Variants of an antibody Fv against anti-sigma F factor

The target, bacterial anti-sigma F factor, had this sequence: MNQVEIRFSALLSNEAFARTAIAAFCAQLNPSMEELVEIKTLVSEAVSNAIIHGYKMDGSRDVYVNANITNKMVEIVVQDYGVGIEDIELAMQPNFSSLKNKEHSGMGFTIMQTLADDLQIRSVYGLGTKVIIKKKLMPVELEEVM

The starting antibody Fv had these heavy and light variable domains: VH: QVQLQESGPGLVKPSETLSLTCTVSGFSVGSYNQHWVRQAPGKGLEWLGVITNKGGTYYNTPFTSRLTISVDTSKNQFSLKLSSVTAADTAVYYCARSDGLFFDHWGQGTLVTVSS VL: EIVLTQSPDFQSVTPKEKVTITCRASQSVLFVLHWYQQKPDQSPKLLIKHATTLESGIPSRFSGSGSGTDFTLTINSLEAEDAATYYCQQSDVPPWTFGQGTKLEIK

The predicted pose of the binder on its target:
Amino acid sequence: MNQVEIRFSALLSNEAFARTAIAAFCAQLNPSMEELVEIKTLVSEAVSNAIIHGYKMDGSRDVYVNANITNKMVEIVVQDYGVGIEDIELAMQPNFSSLKNKEHSGMGFTIMQTLADDLQIRSVYGLGTKVIIKKKLMPVELEEVM
Amino acid sequence: QVQLQESGPGLVKPSETLSLTCTVSGFSVGSYNQHWVRQAPGKGLEWLGVITNKGGTYYNTPFTSRLTISVDTSKNQFSLKLSSVTAADTAVYYCARSDGLFFDHWGQGTLVTVSS
Amino acid sequence: EIVLTQSPDFQSVTPKEKVTITCRASQSVLFVLHWYQQKPDQSPKLLIKHATTLESGIPSRFSGSGSGTDFTLTINSLEAEDAATYYCQQSDVPPWTFGQGTKLEIK
């Protein structure tokens, strides 16, 4: 089992570091360029949720990211101990997310559901949120030009 | 100045409801997460559950059907009710506050004995 | 549920010795593991938070290390007042759980 864990301050500048580090870790599976972009997007959305919605930009708090590789499956876990999500079922509904709320009331779960092979959200309101992303990486002929 | 103190009956009959109150001072009960932890005589610590500063609750698996934790912000108190008690519920009961992730302040504990 | 397994369950120790207590989690709890000391008839007392951070007012002979699944509490040069039961506790995933405890006695 190959694994990486990173811990960083809840500052938006660390989002770029996190997505780059996890993508570099996943690069050892020889994914397509499209798959790497999808991984970066998944990490960016999950980390942004932890910083903005979980911690309300309180840079004294920490975000934890774990990535685990087994065969061609990558599992990415993003954990915060912030405010949590009151109604997970509502927050994950596609119609709710498609409303495109500009004040960060949307958490990008529709995008993550689209890009991940499996997405689990575990949260207790007031204790924080854990986002669990599973993605199978297939180094196939995905460089199709259409 | 942060202080938590448990109060309630020390003796409860089997099948009845155990009811405890934690009175807090030095902070607002609604601003922190409030927990109940117990310890059977000679045994280890067992987390019972939490009521968060957002009003969320989470109860440890064995207690999900029997435990209620509630808060009264006007009295600066939070409470535990554990229904259908047996001798196995005999323990010292602690209330505790968490500063996010760890218990930074504890009550002194109160022994509750379940006996006929 | 995350199970925390401490080792040893009990240890008789001589003052001035180095004591090591371990805590192993059934799955990663990142750095979100804390250590408490409980003396007889007293409430638990926080020693170490976030695996390695010494709580204010705790003697420097106490230290913590580890992350993920394997954690260690170390007491350098044990003092007589360190006779107590020690618990690890995780708060990464509810339900929050404690280890079964490690009792240290002076001998």

The site lay on the target's beta strands and adjoining loops. Binder residues carry the prefix H: for the heavy chain or L: for the light chain, and target residues have none. Numbering is sequential along each chain and follows no antibody scheme. All the structures and binding effects described here came from computation, and none was measured.

In the starting model, L:Leu30 of CDR-L1 lay against the strand residues Glu5, Tyr64 and Gln79, with L:Phe31 also on Tyr64. The target's loop residue Tyr81 was met by L:Val32, by H:Leu101 and by a hydrogen bond from L:Asp92, which also formed a salt bridge with Lys130. CDR-H2 covered Val83 and the stretch from Val124 to Leu127 through H:Thr52, H:Lys54 and H:Tyr58. Each round altered the working design, meaning the best variant up to that point, and was compared with it.

Round 1 changed L:leucine 30 to phenylalanine, and the binder was predicted to be tighter than the starting design. The ring kept the leucine's contacts with Glu5, Tyr64 and Gln79 and reached Asn66 and Val77 as well. A broad, flat side chain probably covered this stretch of sheet more fully than a branched aliphatic one could. The swap was carried forward.

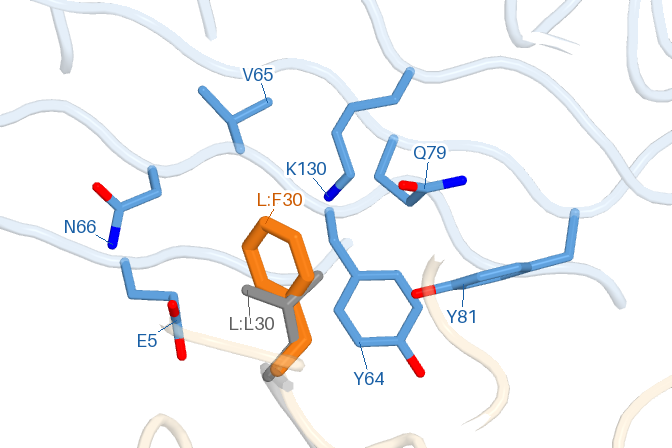
L:leucine 30 to phenylalanine, with the old side chain in gray, the new one in orange and target residues, including Glu5, Tyr64, Asn66 and Gln79, in blue. Here and below, any dashes link polar atoms that lie close in one sampled model; a bond that most other predictions lack is treated as absent in the text.

Round 2 took L:phenylalanine 30 to glycine, and with that swap in place predicted binding fell steeply. The phenylalanine had spread across the target's strands, whereas the glycine variant could not be placed reliably on the target, so there were no new contacts to inspect. Removing the side chain presumably took away an important packing surface, and glycine may also have loosened the loop. L:Phe30 stayed.

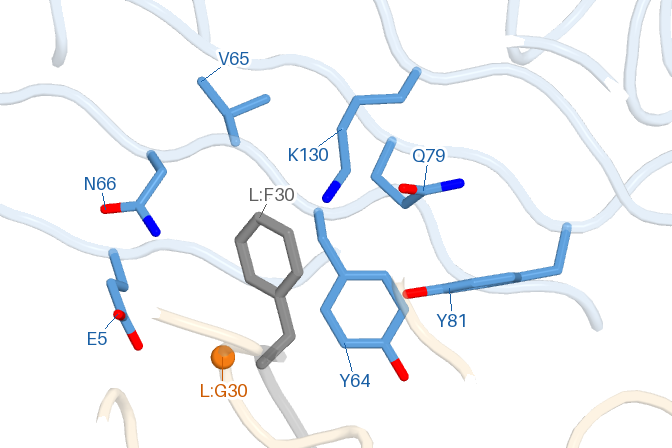
L:phenylalanine 30 to glycine, beside target residues including Glu5, Tyr64, Asn66 and Gln79.

When round 3 changed L:serine 91 to phenylalanine, predicted affinity for the target dropped sharply. This CDR-L3 serine had only grazed Tyr81, and with phenylalanine the model gave no trustworthy binding arrangement. The lost contact seemed too small to explain that. One possibility is that the position had no room for a ring, which then disturbed the surrounding loops. The swap was discarded.

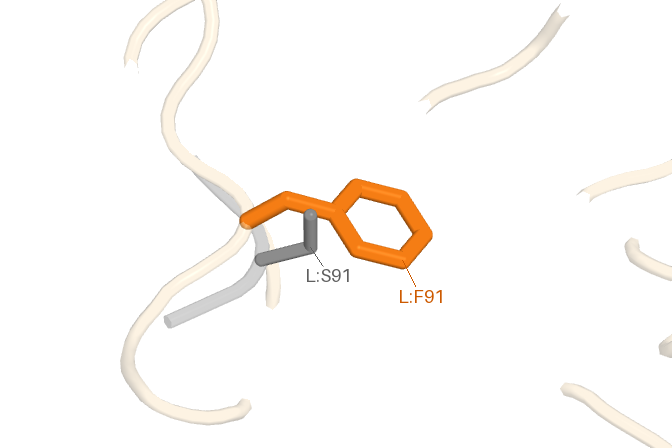
L:serine 91 to phenylalanine, with no target residue near enough to be drawn.

Round 4 changed L:serine 28 to histidine, leaving the binder predicted to be on par with the working design. The serine, in CDR-L1, made a hydrogen bond to Glu5, and the histidine did the same. Either polar side chain could apparently serve the glutamate, and the larger one added no further contact. The serine was retained.

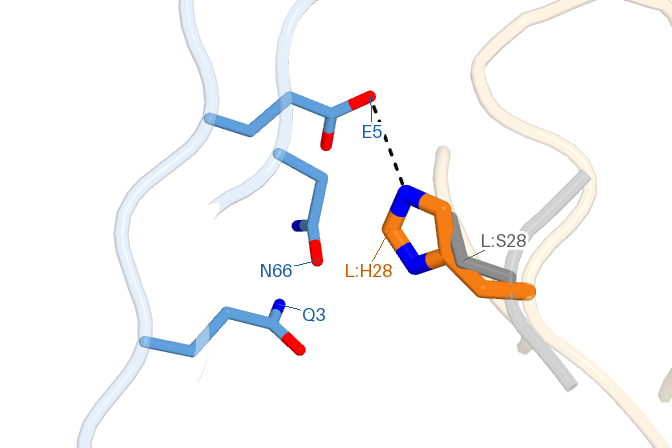
L:serine 28 to histidine, near target Gln3, Glu5 and Asn66.

With L:valine 32 changed to methionine in round 5, predicted binding rose. The valine had rested on Tyr81 alone, while the methionine reached both Tyr64 and Tyr81. Its longer, flexible chain and polarizable sulfur suit aromatic surfaces, and spanning the two tyrosines probably accounted for the gain. Nearby, L:Phe30 lost its contact with Val77, evidently an affordable cost. L:Met32 joined the working design.

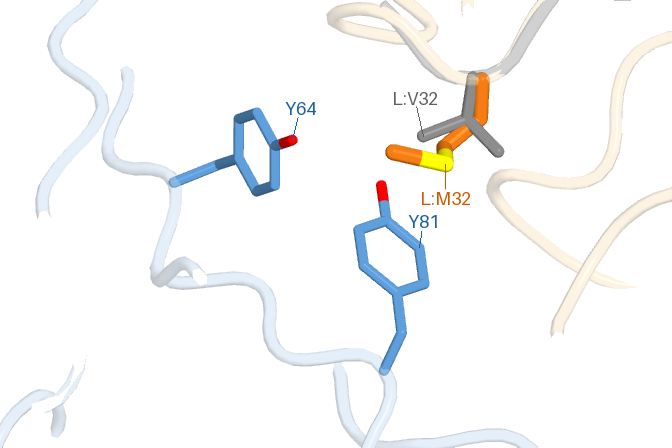
L:valine 32 to methionine, with target Tyr64 and Tyr81.

When H:leucine 101 was changed to isoleucine in round 6, computed affinity fell. Both residues at this CDR-H3 position sat against Tyr81, so the contacts alone did not explain the difference. Isoleucine branches closer to the backbone, which may have made for a poorer fit against the ring or within the loop. The leucine was kept.

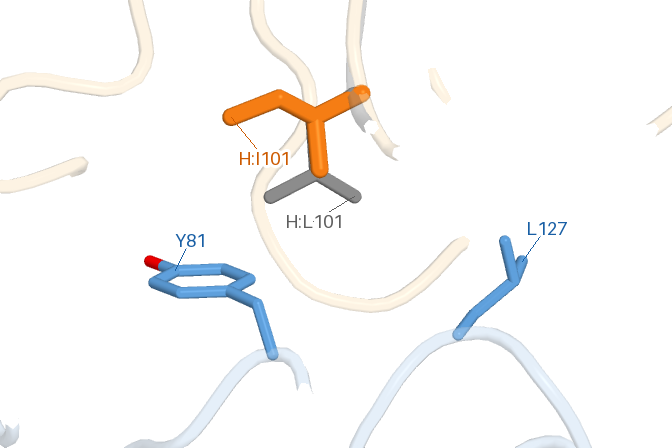
H:leucine 101 to isoleucine, with target Tyr81 and Leu127.

Round 7 changed L:phenylalanine 31 to aspartate, and the binder was expected to be tighter than the working design. The phenylalanine had simply leaned on Tyr64. The aspartate preserved that contact, added a hydrogen bond to the same tyrosine and formed a salt bridge with Arg7. With a hydroxyl and a positive charge close together, this part of the target seemed better matched by a carboxylate than by a nonpolar ring. The swap was adopted.

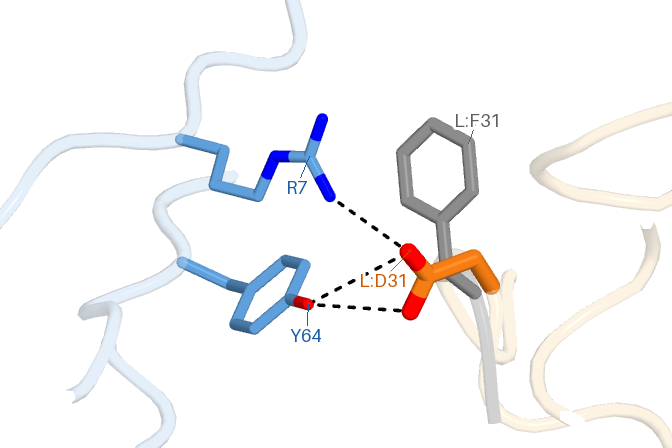
L:phenylalanine 31 to aspartate, with target Arg7 and Tyr64.

With H:glycine 30 changed to serine in round 8, modelled binding stayed level. Neither residue at this CDR-H1 position made a lasting contact with the target, so the added hydroxyl probably had nothing to engage across the interface. The working design kept its glycine.

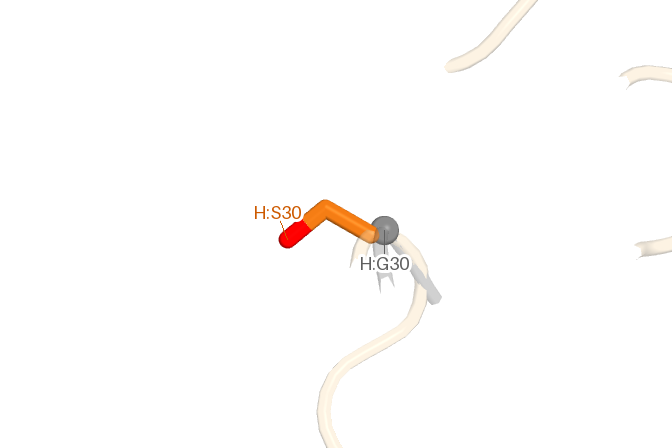
H:glycine 30 to serine, with no target residue within drawing range.

When round 9 returned L:phenylalanine 30 to leucine, predicted affinity fell a long way. The ring had covered Glu5, Tyr64, Asn66 and Gln79, but the leucine held only Tyr64 and Gln79. The hydrogen bond from L:Ser28 to Glu5 disappeared too, suggesting that the phenylalanine helped seat the neighbouring part of CDR-L1. The ring was thus still preferred with L:Asp31 and L:Met32 beside it, and it remained.

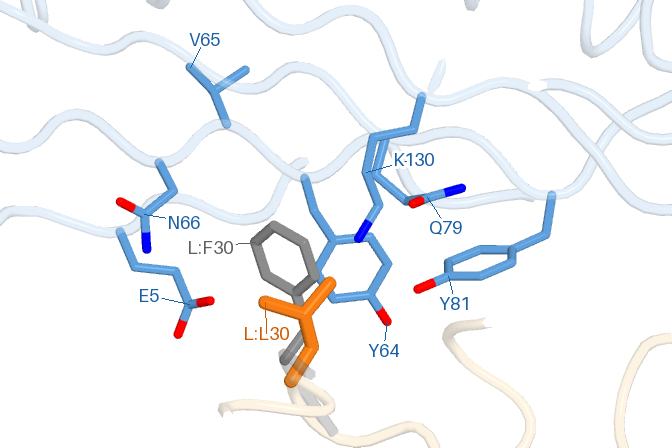
L:phenylalanine 30 to leucine, among target residues including Glu5, Tyr64, Asn66 and Gln79.

Round 10 changed H:threonine 57 to serine, and the binder was predicted to match the working design. Both side chains only brushed Val124 from their place in CDR-H2. The threonine's extra methyl group appeared to matter little at this margin of the interface, and the swap was not taken up.

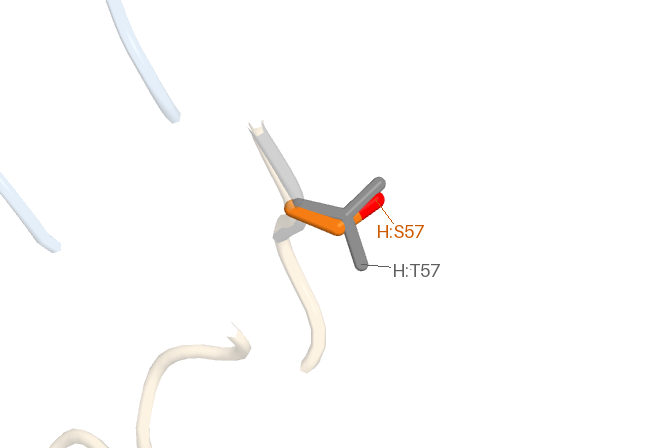
H:threonine 57 to serine, with no target residue close enough to appear.

Round 11 combined two swaps, H:tyrosine 58 to serine and H:glycine 100 to aspartate, and with both in place predicted binding rose. In CDR-H2, the much smaller serine still lay against Val124, as the tyrosine had. In CDR-H3, the glycine had skimmed Leu127, while the aspartate had no persistent target contact. These contacts did not explain the improvement, and since neither swap was tried alone, neither could be given the credit. Both were carried forward.

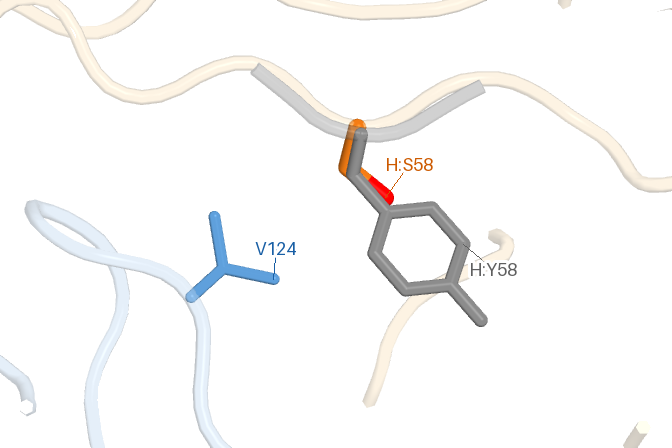
H:tyrosine 58 to serine, with target Val124.

When L:methionine 32 was changed to tryptophan in round 12, computed affinity fell heavily. The tryptophan still touched Tyr64 and Tyr81 and even added a hydrogen bond to Tyr81, so the contacts gave no obvious reason for the loss. The rigid, bulky indole may have fitted only with strain where methionine could bend. Taken with the earlier valine, this suggested a position that needed reach without much bulk. The methionine stayed.

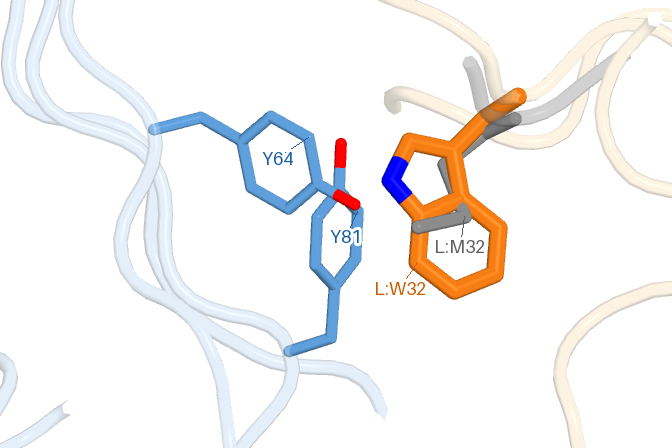
L:methionine 32 to tryptophan, with target Tyr64 and Tyr81.

Round 13 changed L:phenylalanine 30 to leucine together with L:tryptophan 96 to methionine, and the binder was predicted to be far looser than the working design. The leucine kept only Tyr64, giving up Glu5, Asn66 and Gln79. In CDR-L3, the tryptophan had rested on Leu127, which the methionine scarcely reached. L:Val93 also lost Lys130, and L:Pro94 lost Val124, as though the light chain had slackened along both loops. The leucine swap had already been very costly alone in round 9, so the methionine's share could not be judged. Neither was kept.

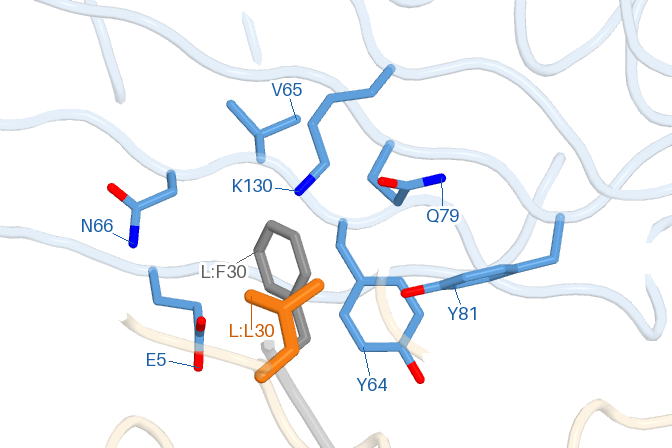
L:phenylalanine 30 to leucine, shown with target residues including Glu5, Tyr64, Asn66 and Gln79.

With H:lysine 54 changed to leucine in round 14, predicted binding was about unchanged. Both residues lay against Val83, Tyr125 and Gly126 in the target's loops. The lysine was probably contributing through its hydrocarbon stem more than its charge, a role that leucine could fill as well. The working design retained the lysine.

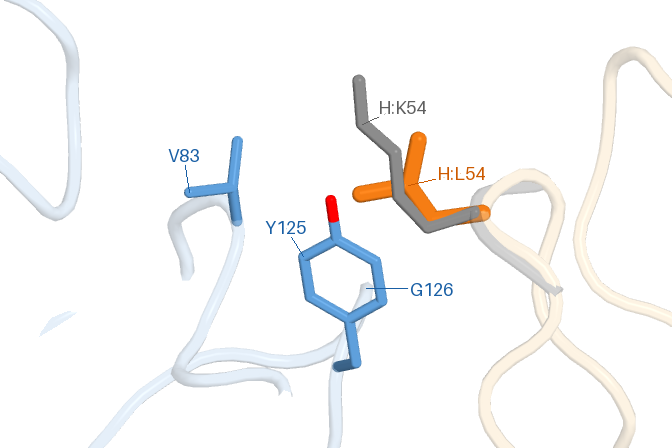
H:lysine 54 to leucine, with target Val83, Tyr125 and Gly126.

When round 15 changed H:asparagine 33 to histidine, modelled affinity held. The asparagine, in CDR-H1, had made only glancing contact with Gly126 and Leu127. The histidine settled against both and formed a hydrogen bond to the Gly126 backbone, yet this brought no clear advantage. Perhaps the cost of stripping water from the polar groups offset the new interactions. The asparagine remained.

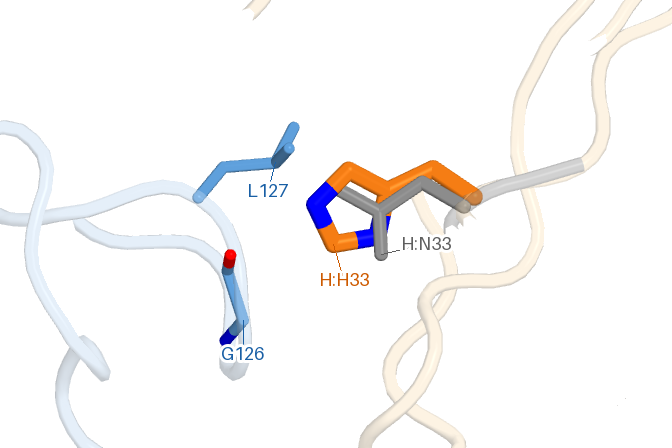
H:asparagine 33 to histidine, with target Gly126 and Leu127.

Round 16 changed H:threonine 52 to histidine and L:proline 94 to phenylalanine, and the binder was expected to be much looser than the working design. The threonine had hydrogen-bonded to the Tyr125 backbone and lain against Gly126 and Leu127, while the proline had covered Val124 and Leu127. In the variant, the Fv sat differently on the target. The histidine had no stable contact, and the phenylalanine lay on another surface, against Val37 and Glu38, with a backbone hydrogen bond to Thr41. Two larger residues may have been more than the original site could accommodate, although their effects could not be separated. Both swaps were dropped.

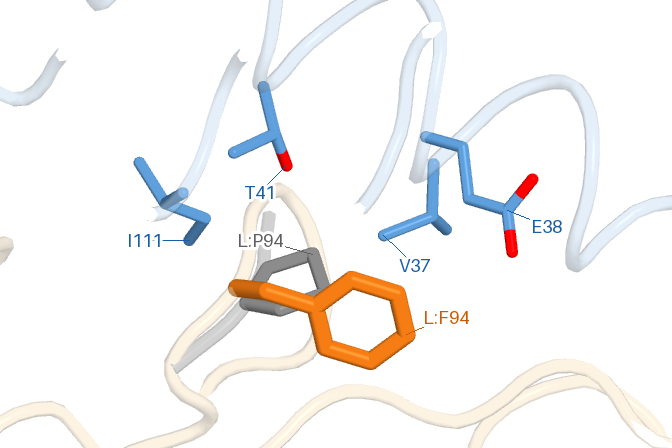
L:proline 94 to phenylalanine, with the old binder laid onto the new pose, near target Val37, Glu38, Thr41 and Ile111.

With H:threonine 57 changed to phenylalanine in round 17, computed binding stayed level. The ring made only marginal contact with Val124, just as threonine and serine had. That side chains so different fared alike suggested that this position pointed largely away from the target. The threonine was left in place.

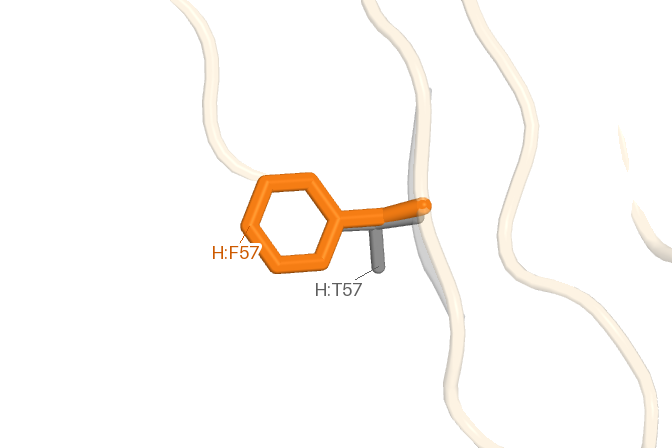
H:threonine 57 to phenylalanine, with no target residue near enough to be shown.

The best design overall was the one that emerged from round 11, and it was predicted to bind far better than the start, with a confidently modelled interface. It differed from the start by L:Phe30, L:Asp31, L:Met32, H:Ser58 and H:Asp100.

Its sequence was: VH: QVQLQESGPGLVKPSETLSLTCTVSGFSVGSYNQHWVRQAPGKGLEWLGVITNKGGTSYNTPFTSRLTISVDTSKNQFSLKLSSVTAADTAVYYCARSDDLFFDHWGQGTLVTVSS VL: EIVLTQSPDFQSVTPKEKVTITCRASQSVFDMLHWYQQKPDQSPKLLIKHATTLESGIPSRFSGSGSGTDFTLTINSLEAEDAATYYCQQSDVPPWTFGQGTKLEIK

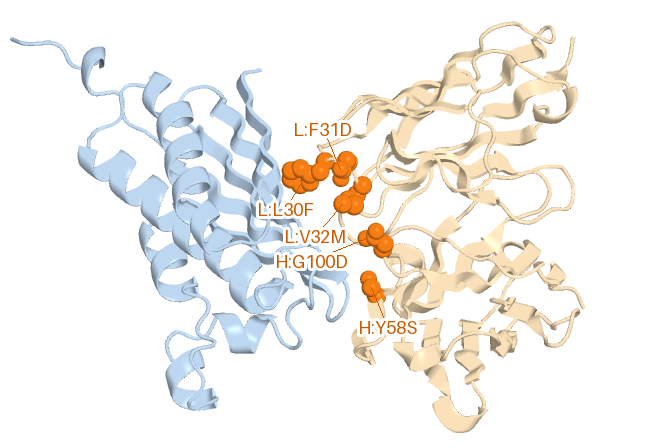
The whole final complex, with the target in pale blue, the binder in pale orange and the side chains that differ from the start as orange spheres.

What the predictions favored most clearly was a CDR-L1 matched residue by residue to the surface around the target's Tyr64. That meant an aromatic ring at L:30 to cover Glu5, Tyr64, Asn66 and Gln79, a carboxylate at L:31 to engage Arg7 and Tyr64, and a long, flexible nonpolar side chain at L:32 to span Tyr64 and Tyr81. At H:101, also on Tyr81, leucine was preferred to isoleucine. H:Ser58 and H:Asp100 were favored as a pair, for reasons the contacts left open.

The best model also kept L:Asp92 bonded to Tyr81 and Lys130, L:Val93 against Arg122 and Lys130, and H:Thr52, L:Pro94 and L:Trp96 around the stretch from Val124 to Leu127. None of these was varied alone, so their individual worth remained uncertain. There was latitude at L:28, where serine or histidine could bond to Glu5, and at H:54, where lysine or leucine could supply the packing. The swaps tried at H:30, H:33 and H:57 made little difference.

The predictions argued against shrinking L:Phe30, against tryptophan at L:32 or phenylalanine at L:91, and against enlarging H:Thr52 and L:Pro94 together. Extra bulk or an extra hydrogen bond did not reliably improve predicted binding. The models favored a ring where the target offered a broad surface, an acid beside its arginine and a pliable chain across its tyrosines.